User: The target is primosomal replication protein N, with this sequence: MGTNRLSLSGVVKERSALRYTPVGLPALDLVIEHQSVVQEEGVPRKVTMDCKSVCIGTLAAQAQQLAMDEPVDFQGFLAPARNGRGLVFHITLIQRANPAVPD
The starting design is a 76-residue minibinder: GPELPYPDLYLSEPVAAFFLGFYKAARRRGLRASDPRFDRLFAALAAASPLRGEVERQYRENREELKAYYEVFRAQ

Modelled complex:
Amino acid sequence: MGTNRLSLSGVVKERSALRYTPVGLPALDLVIEHQSVVQEEGVPRKVTMDCKSVCIGTLAAQAQQLAMDEPVDFQGFLAPARNGRGLVFHITLIQRANPAVPD
Amino acid sequence: GPELPYPDLYLSEPVAAFFLGFYKAARRRGLRASDPRFDRLFAALAAASPLRGEVERQYRENREELKAYYEVFRAQ
């Protein structure tokens, strides 16, 4: 039994119209724009990408409310796209990034 | 078991509402997705629907996925 968990920060770049599973659960397709710098073999690597994603159920309503430029921490899992081309990030948790809060 | 064996299938709101209504009707009748009466019930409901063309296309193209969704729905 393997692990399939992804944490990815970003902003919502695109949202599609709401769709539904055949049992009536709402589904919202998103494109998340991600930027980071990661260490690979001791060398920093800038990563910039658009990540095709989906939210289903009650989380779809939450995802609809996100502002397009609002930084967000997403968690979920990866699965193949329905057409067999590429991966889709299935989001299971949305956490707003900690905004800079003057104390 | 009740797990979905195929990639996700997402439908427009009116088409999803049609299938949910069909699923409820099939469950009330105690049908399994393998029962020939399941296919006949679909055909009868589709024929009476203004969405006939689209729901028939979905059923033709995605039959096994739609049947898997029904079995998960029925088991809940």
């Amino acid at each position: 039994m393997g692990t399939n968990r992804l944490s990815l920060s970003g902003v919502v770049k695109e949202r599609s119209a709401l769709r539904y599973t055949p049992v009536g659960l709402p589904a919202l397709d998103l494109v998340i724009e991600h930027q980071s710098v990661v260490q690979e073999e001791g060398v920093p690597r800038k990563v910039t990408m658009d990540c095709k994603s989906v939210c289903i159920g009650t989380l779809a309503a939450q995802a609809q409310q996100l502002a397009m430029d609002e930084p967000v921490d997403f968690q979920g899992f990866l699965a193949p796209a329905r057409n067999g081309r590429g991966l889709v990030f299935h989001i299971t948790l949305i956490q707003r990034a900690n905004p800079a809060v003057p104390d | 078991g009740p797990e979905l064996p195929y990639p996700d299938l997402y439908l427009s709101e009116p088409v999803a509402a049609f299938f949910l209504g069909f699923y409820k009707a099939a469950r009330r009748r105690g049908l399994r997705a393998s029962d020939p009466r399941f296919d006949r019930l679909f055909a009868a409901l589709a024929a009476a629907s203004p969405l006939r063309g689209e729901v028939e296309r979905q059923y033709r193209e995605n039959r096994e996925e739609l049947k898997a969704y029904y079995e998960v729905f029925r088991a809940q």
Where does it sit on the target?

Model: The site centres on target residues R19 to G24, where strand segments flank a loop bearing P22 and V23. It also includes target A27, V54, I56, H90 and the stretch from A79 to R82. The binder meets it with a loop and helices 1 and 3. All structures and binding effects here are a prediction model's estimates, presumably reasonable but not measured. Each candidate is compared with the template, the best design so far.

User: What does D8Q/L20I/Y23W do?

Model: The modelled interaction gets weaker, so the starting design remains the template. Binder loop residue D8 had a backbone hydrogen bond with target R82, while L20 and Y23 in helix 1 covered target V23. The candidate cannot be placed reliably, and no single mutation can be blamed.

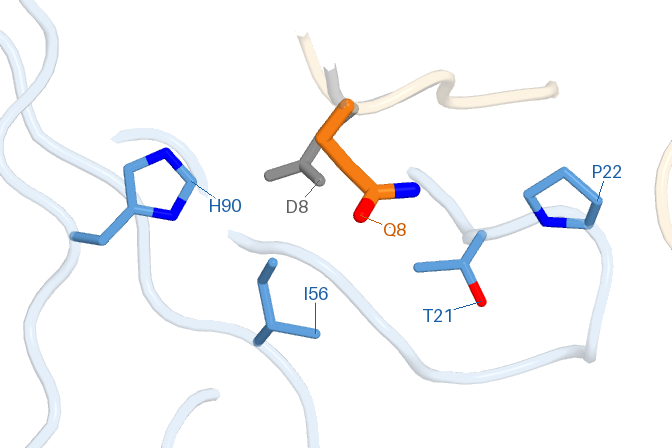
D8Q near target T21, P22, I56 and H90, with the old side chain gray, the new one orange and target residues blue. Only one of the repeated predictions is pictured each time, with dashes for its possible hydrogen bonds; the text goes by what most predictions agree on, which may be fewer bonds.

User: How about A16S?

Model: It is predicted to stabilize the complex and joins the template. In helix 1, serine rests against target Y20 as alanine did, and adds a hydrogen bond to the backbone of target T21. That small hydroxyl probably explains the gain, even though binder Y10 loses a backbone hydrogen bond with target R19.

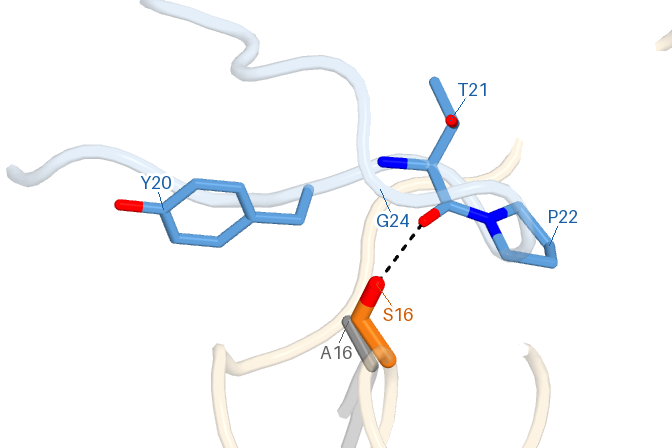
A16S beside target Y20, T21, P22 and G24.

User: And D8F/L9F/S16A?

Model: The modelled interaction gets much weaker, and the template stays. The binder's position becomes uncertain. S16A removes the hydroxyl that bonded to target T21, and two bulky rings may fit poorly where the binder loop met target R82 and P22, but these effects cannot be separated.

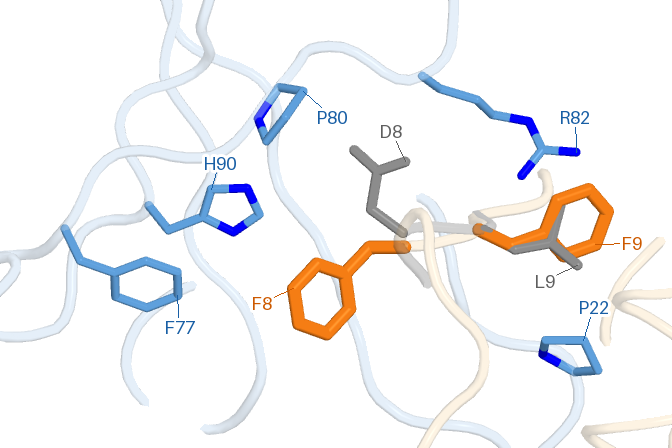
D8F/L9F with target P22, F77, P80, R82 and H90.

User: What happens with N62D?

Model: Predicted binding is essentially unchanged, so N62 stays. This helix 3 residue trades a hydrogen bond with target R82 for a salt bridge, and binder D8 gains a hydrogen bond to target H90. The cost of drawing a charge out of water may offset the added attraction.

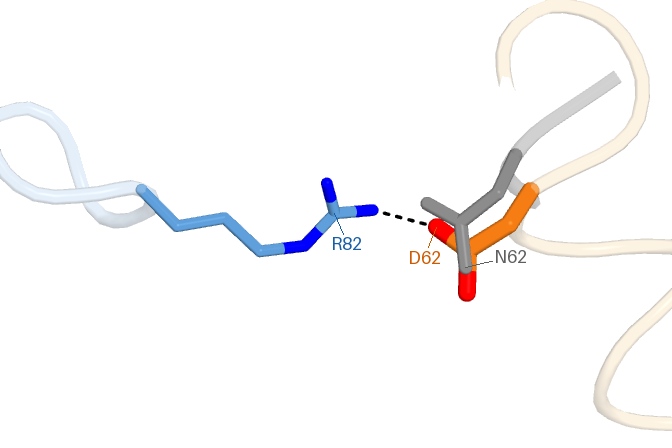
N62D next to target R82.

User: What about Y23L?

Model: This is predicted to destabilize the complex greatly and is dropped. The tyrosine in helix 1 lay against target P22 and V23, and with leucine no dependable arrangement emerges. Aromatic rings stack well on proline, so leucine probably lacks the broad, flat face this spot needs.

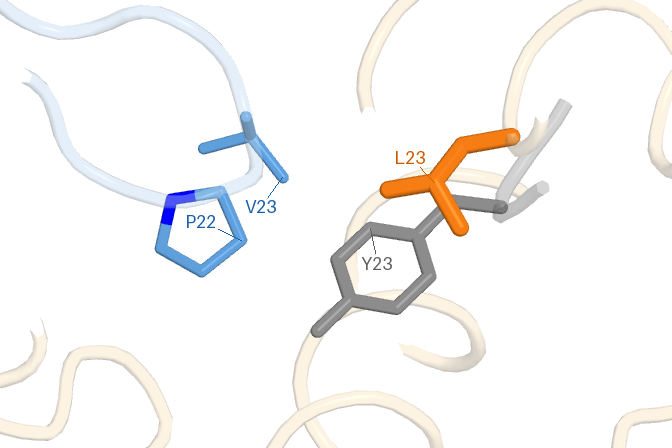
Y23L with target P22 and V23.

User: How does E13K/E65D fare?

Model: The modelled interaction gets stronger, and both mutations are carried forward. In helix 1, lysine leans on target Y20 as glutamate did. In helix 3, the shorter aspartate preserves the salt bridge to target R82. These unchanged contacts explain neither the gain nor which mutation supplies it.

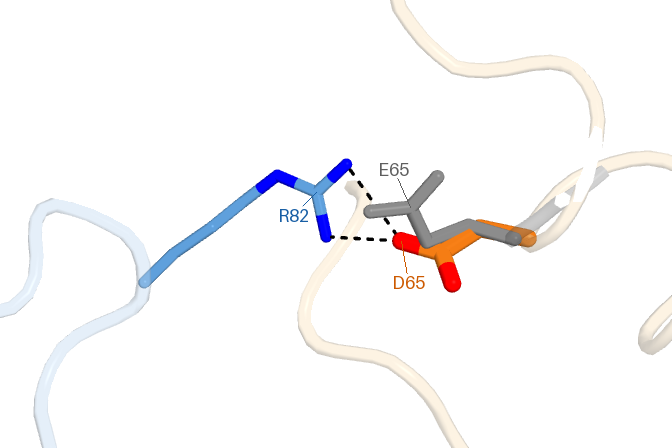
E65D beside target R82.

User: What is the effect of R29M?

Model: The modelled interaction holds about steady, and the template keeps R29. Neither arginine nor methionine at this helix 1 position makes lasting contact with the target, which fits the neutral result.

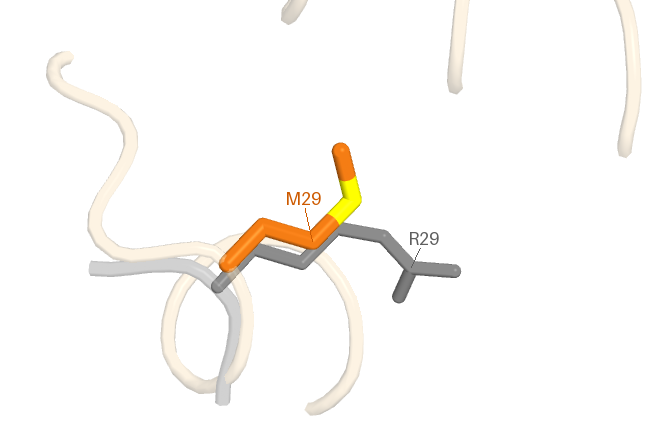
R29M, with no target residue close enough to draw.

User: And Y6S?

Model: It is predicted to stabilize the complex and is kept. The loop tyrosine had no consistent partner, whereas serine grazes target A79 and P80. Its binder neighbour P7 now settles against target A81 and R82, with a backbone hydrogen bond to the latter. A smaller side chain may let the loop approach more closely.

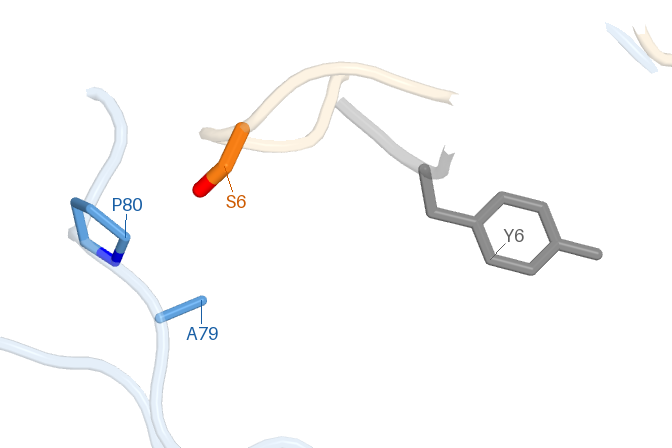
Y6S near target A79 and P80, with the old binder laid onto the new pose.

User: What comes of L11F/L20K/Y69F?

Model: The modelled interaction becomes far weaker, so none is adopted. Binder F11 retains the loop's backbone pairing with target Y20, and binder K20 still meets target V23, though it brings a charge to a nonpolar patch. In helix 3, F69 keeps target T21 and P22 but loses V23. Binder P7 also lets go of target A81 and R82. Any of the mutations could contribute.

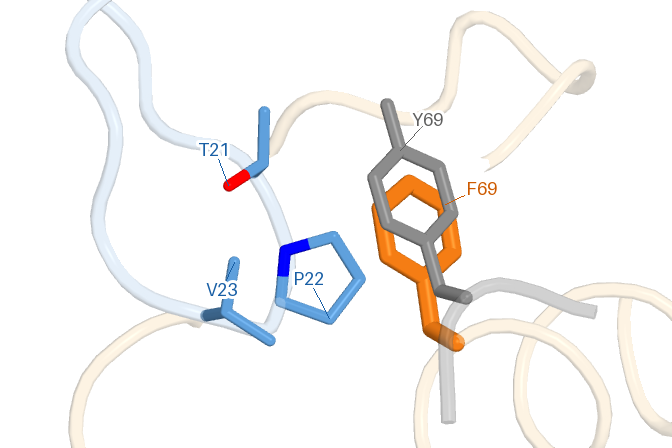
Y69F with target T21, P22 and V23.

User: What does S16T/Y69N give?

Model: A large destabilization is predicted, leaving the template as it is. Binder S16 bonded to the backbone of target T21 and G24, and binder Y69 spanned target T21 to V23. Threonine's extra methyl may crowd that turn, and asparagine offers little nonpolar surface, but the candidate's placement is too uncertain to check either idea.

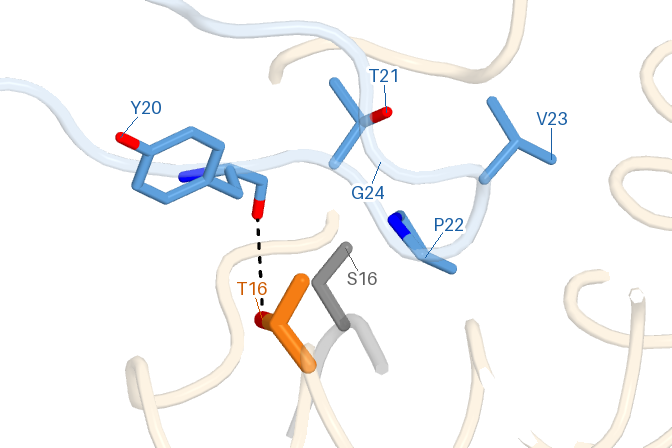
S16T alongside target residues Y20 through G24.

User: How about F19M/Y23E?

Model: The modelled interaction weakens sharply, and the pair is discarded. In helix 1, F19 only brushed target P22, while Y23 covered target P22 and V23. The new contacts cannot be trusted, but losing the ring at binder position 23 is a likely cause, given Y23L.

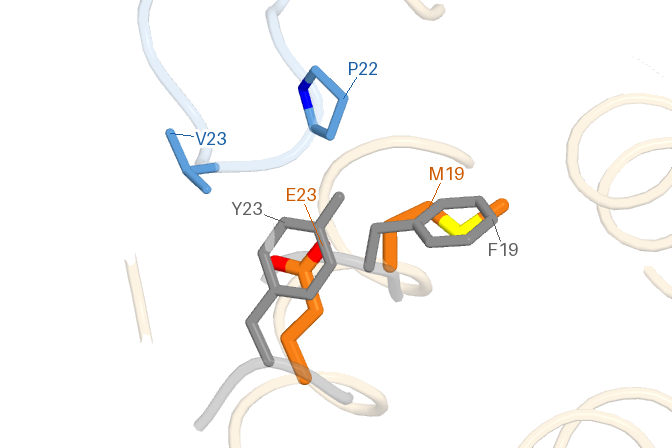
F19M/Y23E near target P22 and V23.

User: And Y69L?

Model: It is predicted to destabilize the complex severely, so Y69 stays. Leucine reaches target P22 but gives up T21 and V23, and binder P7 loses target A81 and R82. New contacts from binder D8, Y10 and F19 apparently do not compensate. Tyrosine's greater reach may help seat the whole binder.

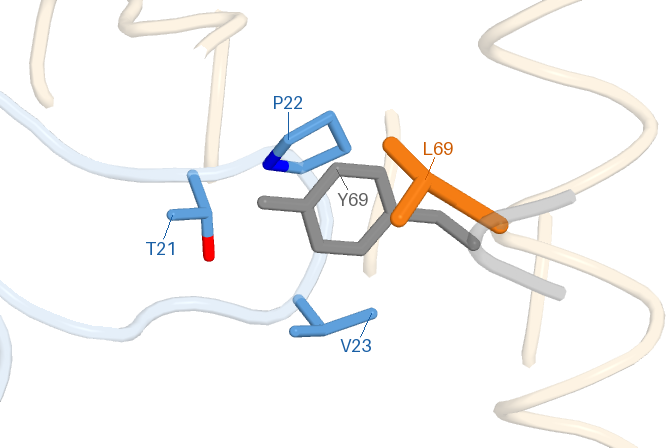
Y69L beside target T21, P22 and V23.

User: What happens with L9T/D65Y?

Model: The modelled interaction gets much weaker, and neither mutation is kept. Binder L9 touched target P22 and R82, whereas threonine touches only R82. Binder Y65 reaches target P22 but forfeits the salt bridge, and binder P7 and D8 lose their backbone hydrogen bonds with target R82. Disrupting the network around that arginine plausibly accounts for the loss.

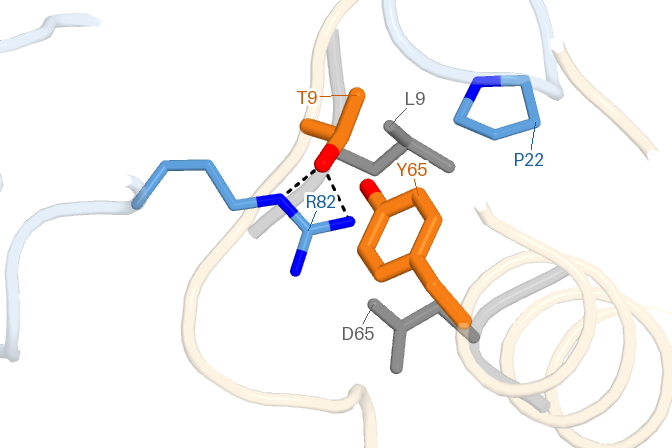
L9T/D65Y with target P22 and R82.

User: What about Y10W/Y23V?

Model: The complex is predicted to be far less stable, so the template stands. Binder loop residue Y10 lay across target R19, Y20, T21, A27, V54 and I56, and the candidate has no well-defined position. Tryptophan may be too large there, but valine also removes the ring over target P22 and V23, which could be enough by itself.

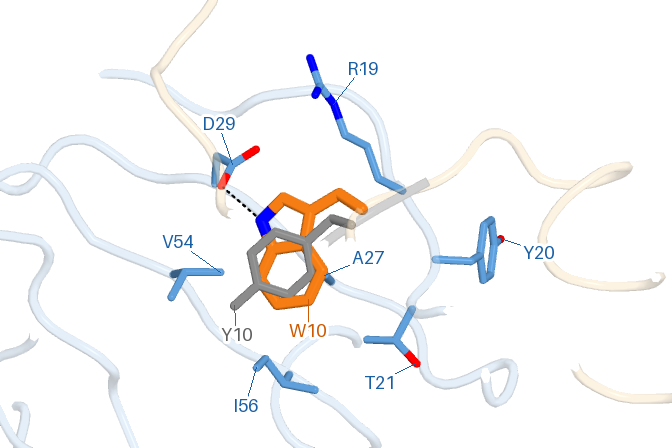
Y10W among target R19, Y20, T21, A27, D29, V54 and I56.

User: How does P7D/Y10L/K13G do?

Model: The modelled interaction gets stronger, and this candidate becomes the template. Binder D7 forms a salt bridge with target R82 in place of proline's backbone hydrogen bond. Binder L10 covers just target R19, T21 and A27, and binder G13 keeps little of lysine's contact with target Y20. Elsewhere, binder S6 settles on target P80 and binder D8 bonds to target H90, while binder Y69 loses target T21 and V23. The added charge pair may help, but this candidate isolates no mutation.

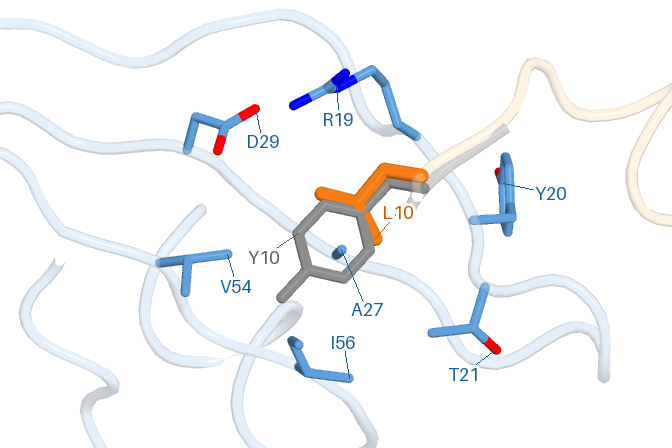
Y10L with target R19, Y20, T21, A27, D29, V54 and I56.

User: And F19I/Y23W?

Model: This pair is predicted to destabilize the complex greatly and is set aside. Binder F19 skimmed target P22 and binder Y23 sat on target P22 and V23, but now no reliable fit appears. Both candidates containing Y23W lose ground, suggesting that not every aromatic ring suits this spot, although neither tests it alone.

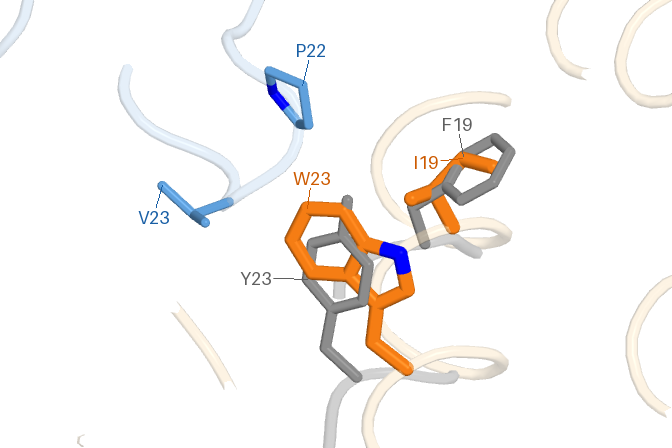
F19I/Y23W beside target P22 and V23.

User: What does S6D/L10Y do?

Model: The modelled interaction gets far weaker, and the template is unchanged. Binder S6 rested on target P80, whereas aspartate only skirts target A79 and P80. Binder Y10 regains target V54 and I56. Either mutation could be responsible.

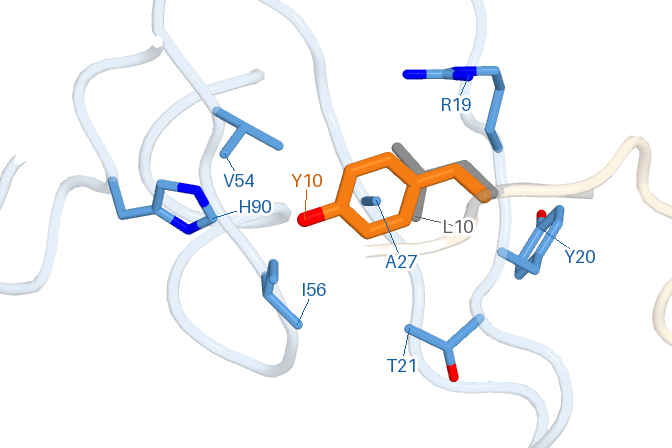
L10Y near target R19, Y20, T21, A27, V54, I56 and H90.

User: What about L10Y alone?

Model: It too is predicted to destabilize the complex greatly, so L10 stays. Tyrosine keeps leucine's partners and adds target Y20, V54 and I56, so the contacts do not explain the loss. Its bulk may strain the loop in this template. Touching more of the target need not mean a better fit, and this mutation could account for the S6D/L10Y result without any harm from S6D.

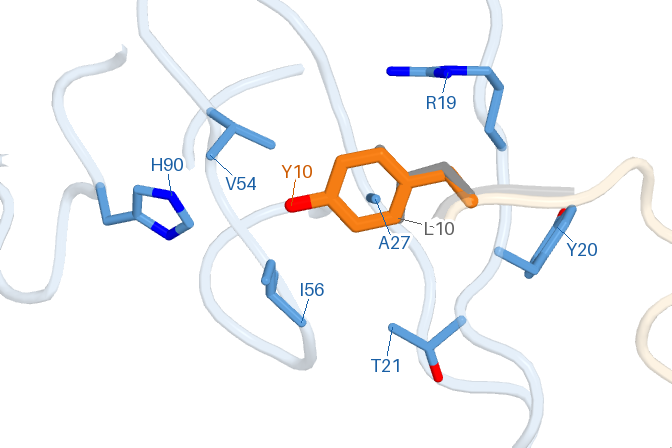
L10Y with target R19, Y20, T21, A27, V54, I56 and H90.

User: Which design is best overall?

Model: It is the template carrying Y6S/P7D/Y10L/E13G/A16S/E65D relative to the start. Its modelled interaction is far stronger than the starting design's, and its interface is predicted with confidence.
Its sequence is: GPELPSDDLLLSGPVSAFFLGFYKAARRRGLRASDPRFDRLFAALAAASPLRGEVERQYRENREDLKAYYEVFRAQ

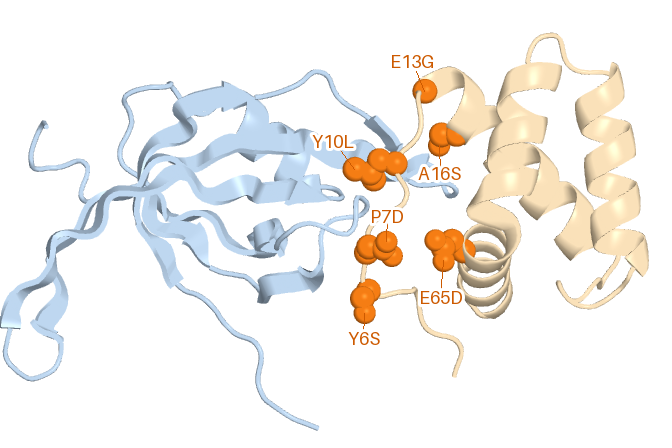
The whole final complex, with the target pale blue, the binder pale orange and side chains that differ from the start as orange spheres.

User: What does this target want from a binder?

Model: The predictions favor a nonpolar cover over target P22 and V23, supplied by binder L9, L11, L20, Y23, L66, Y69 and F73. Tyrosine is preferred at binder positions 23 and 69, where leucine alone is very costly. Beside that patch, they favor hydrogen bonds to the target backbone, from the main chain of binder L11 and the small hydroxyl of binder S16.

Around target R82, they favor a polar network of salt bridges from binder D7 and D65, a backbone hydrogen bond involving D8, and either asparagine or aspartate at 62. In the binder loop, serine is preferred to tyrosine at 6, and leucine to tyrosine at 10 in the final setting.

The predictions argue against replacing binder Y23 or Y69, or removing the S16 hydroxyl. Less certainly, because those mutations come in groups, they also disfavor bulky rings at binder positions 8 and 9, a charge at 20 and loss of the acid at 65.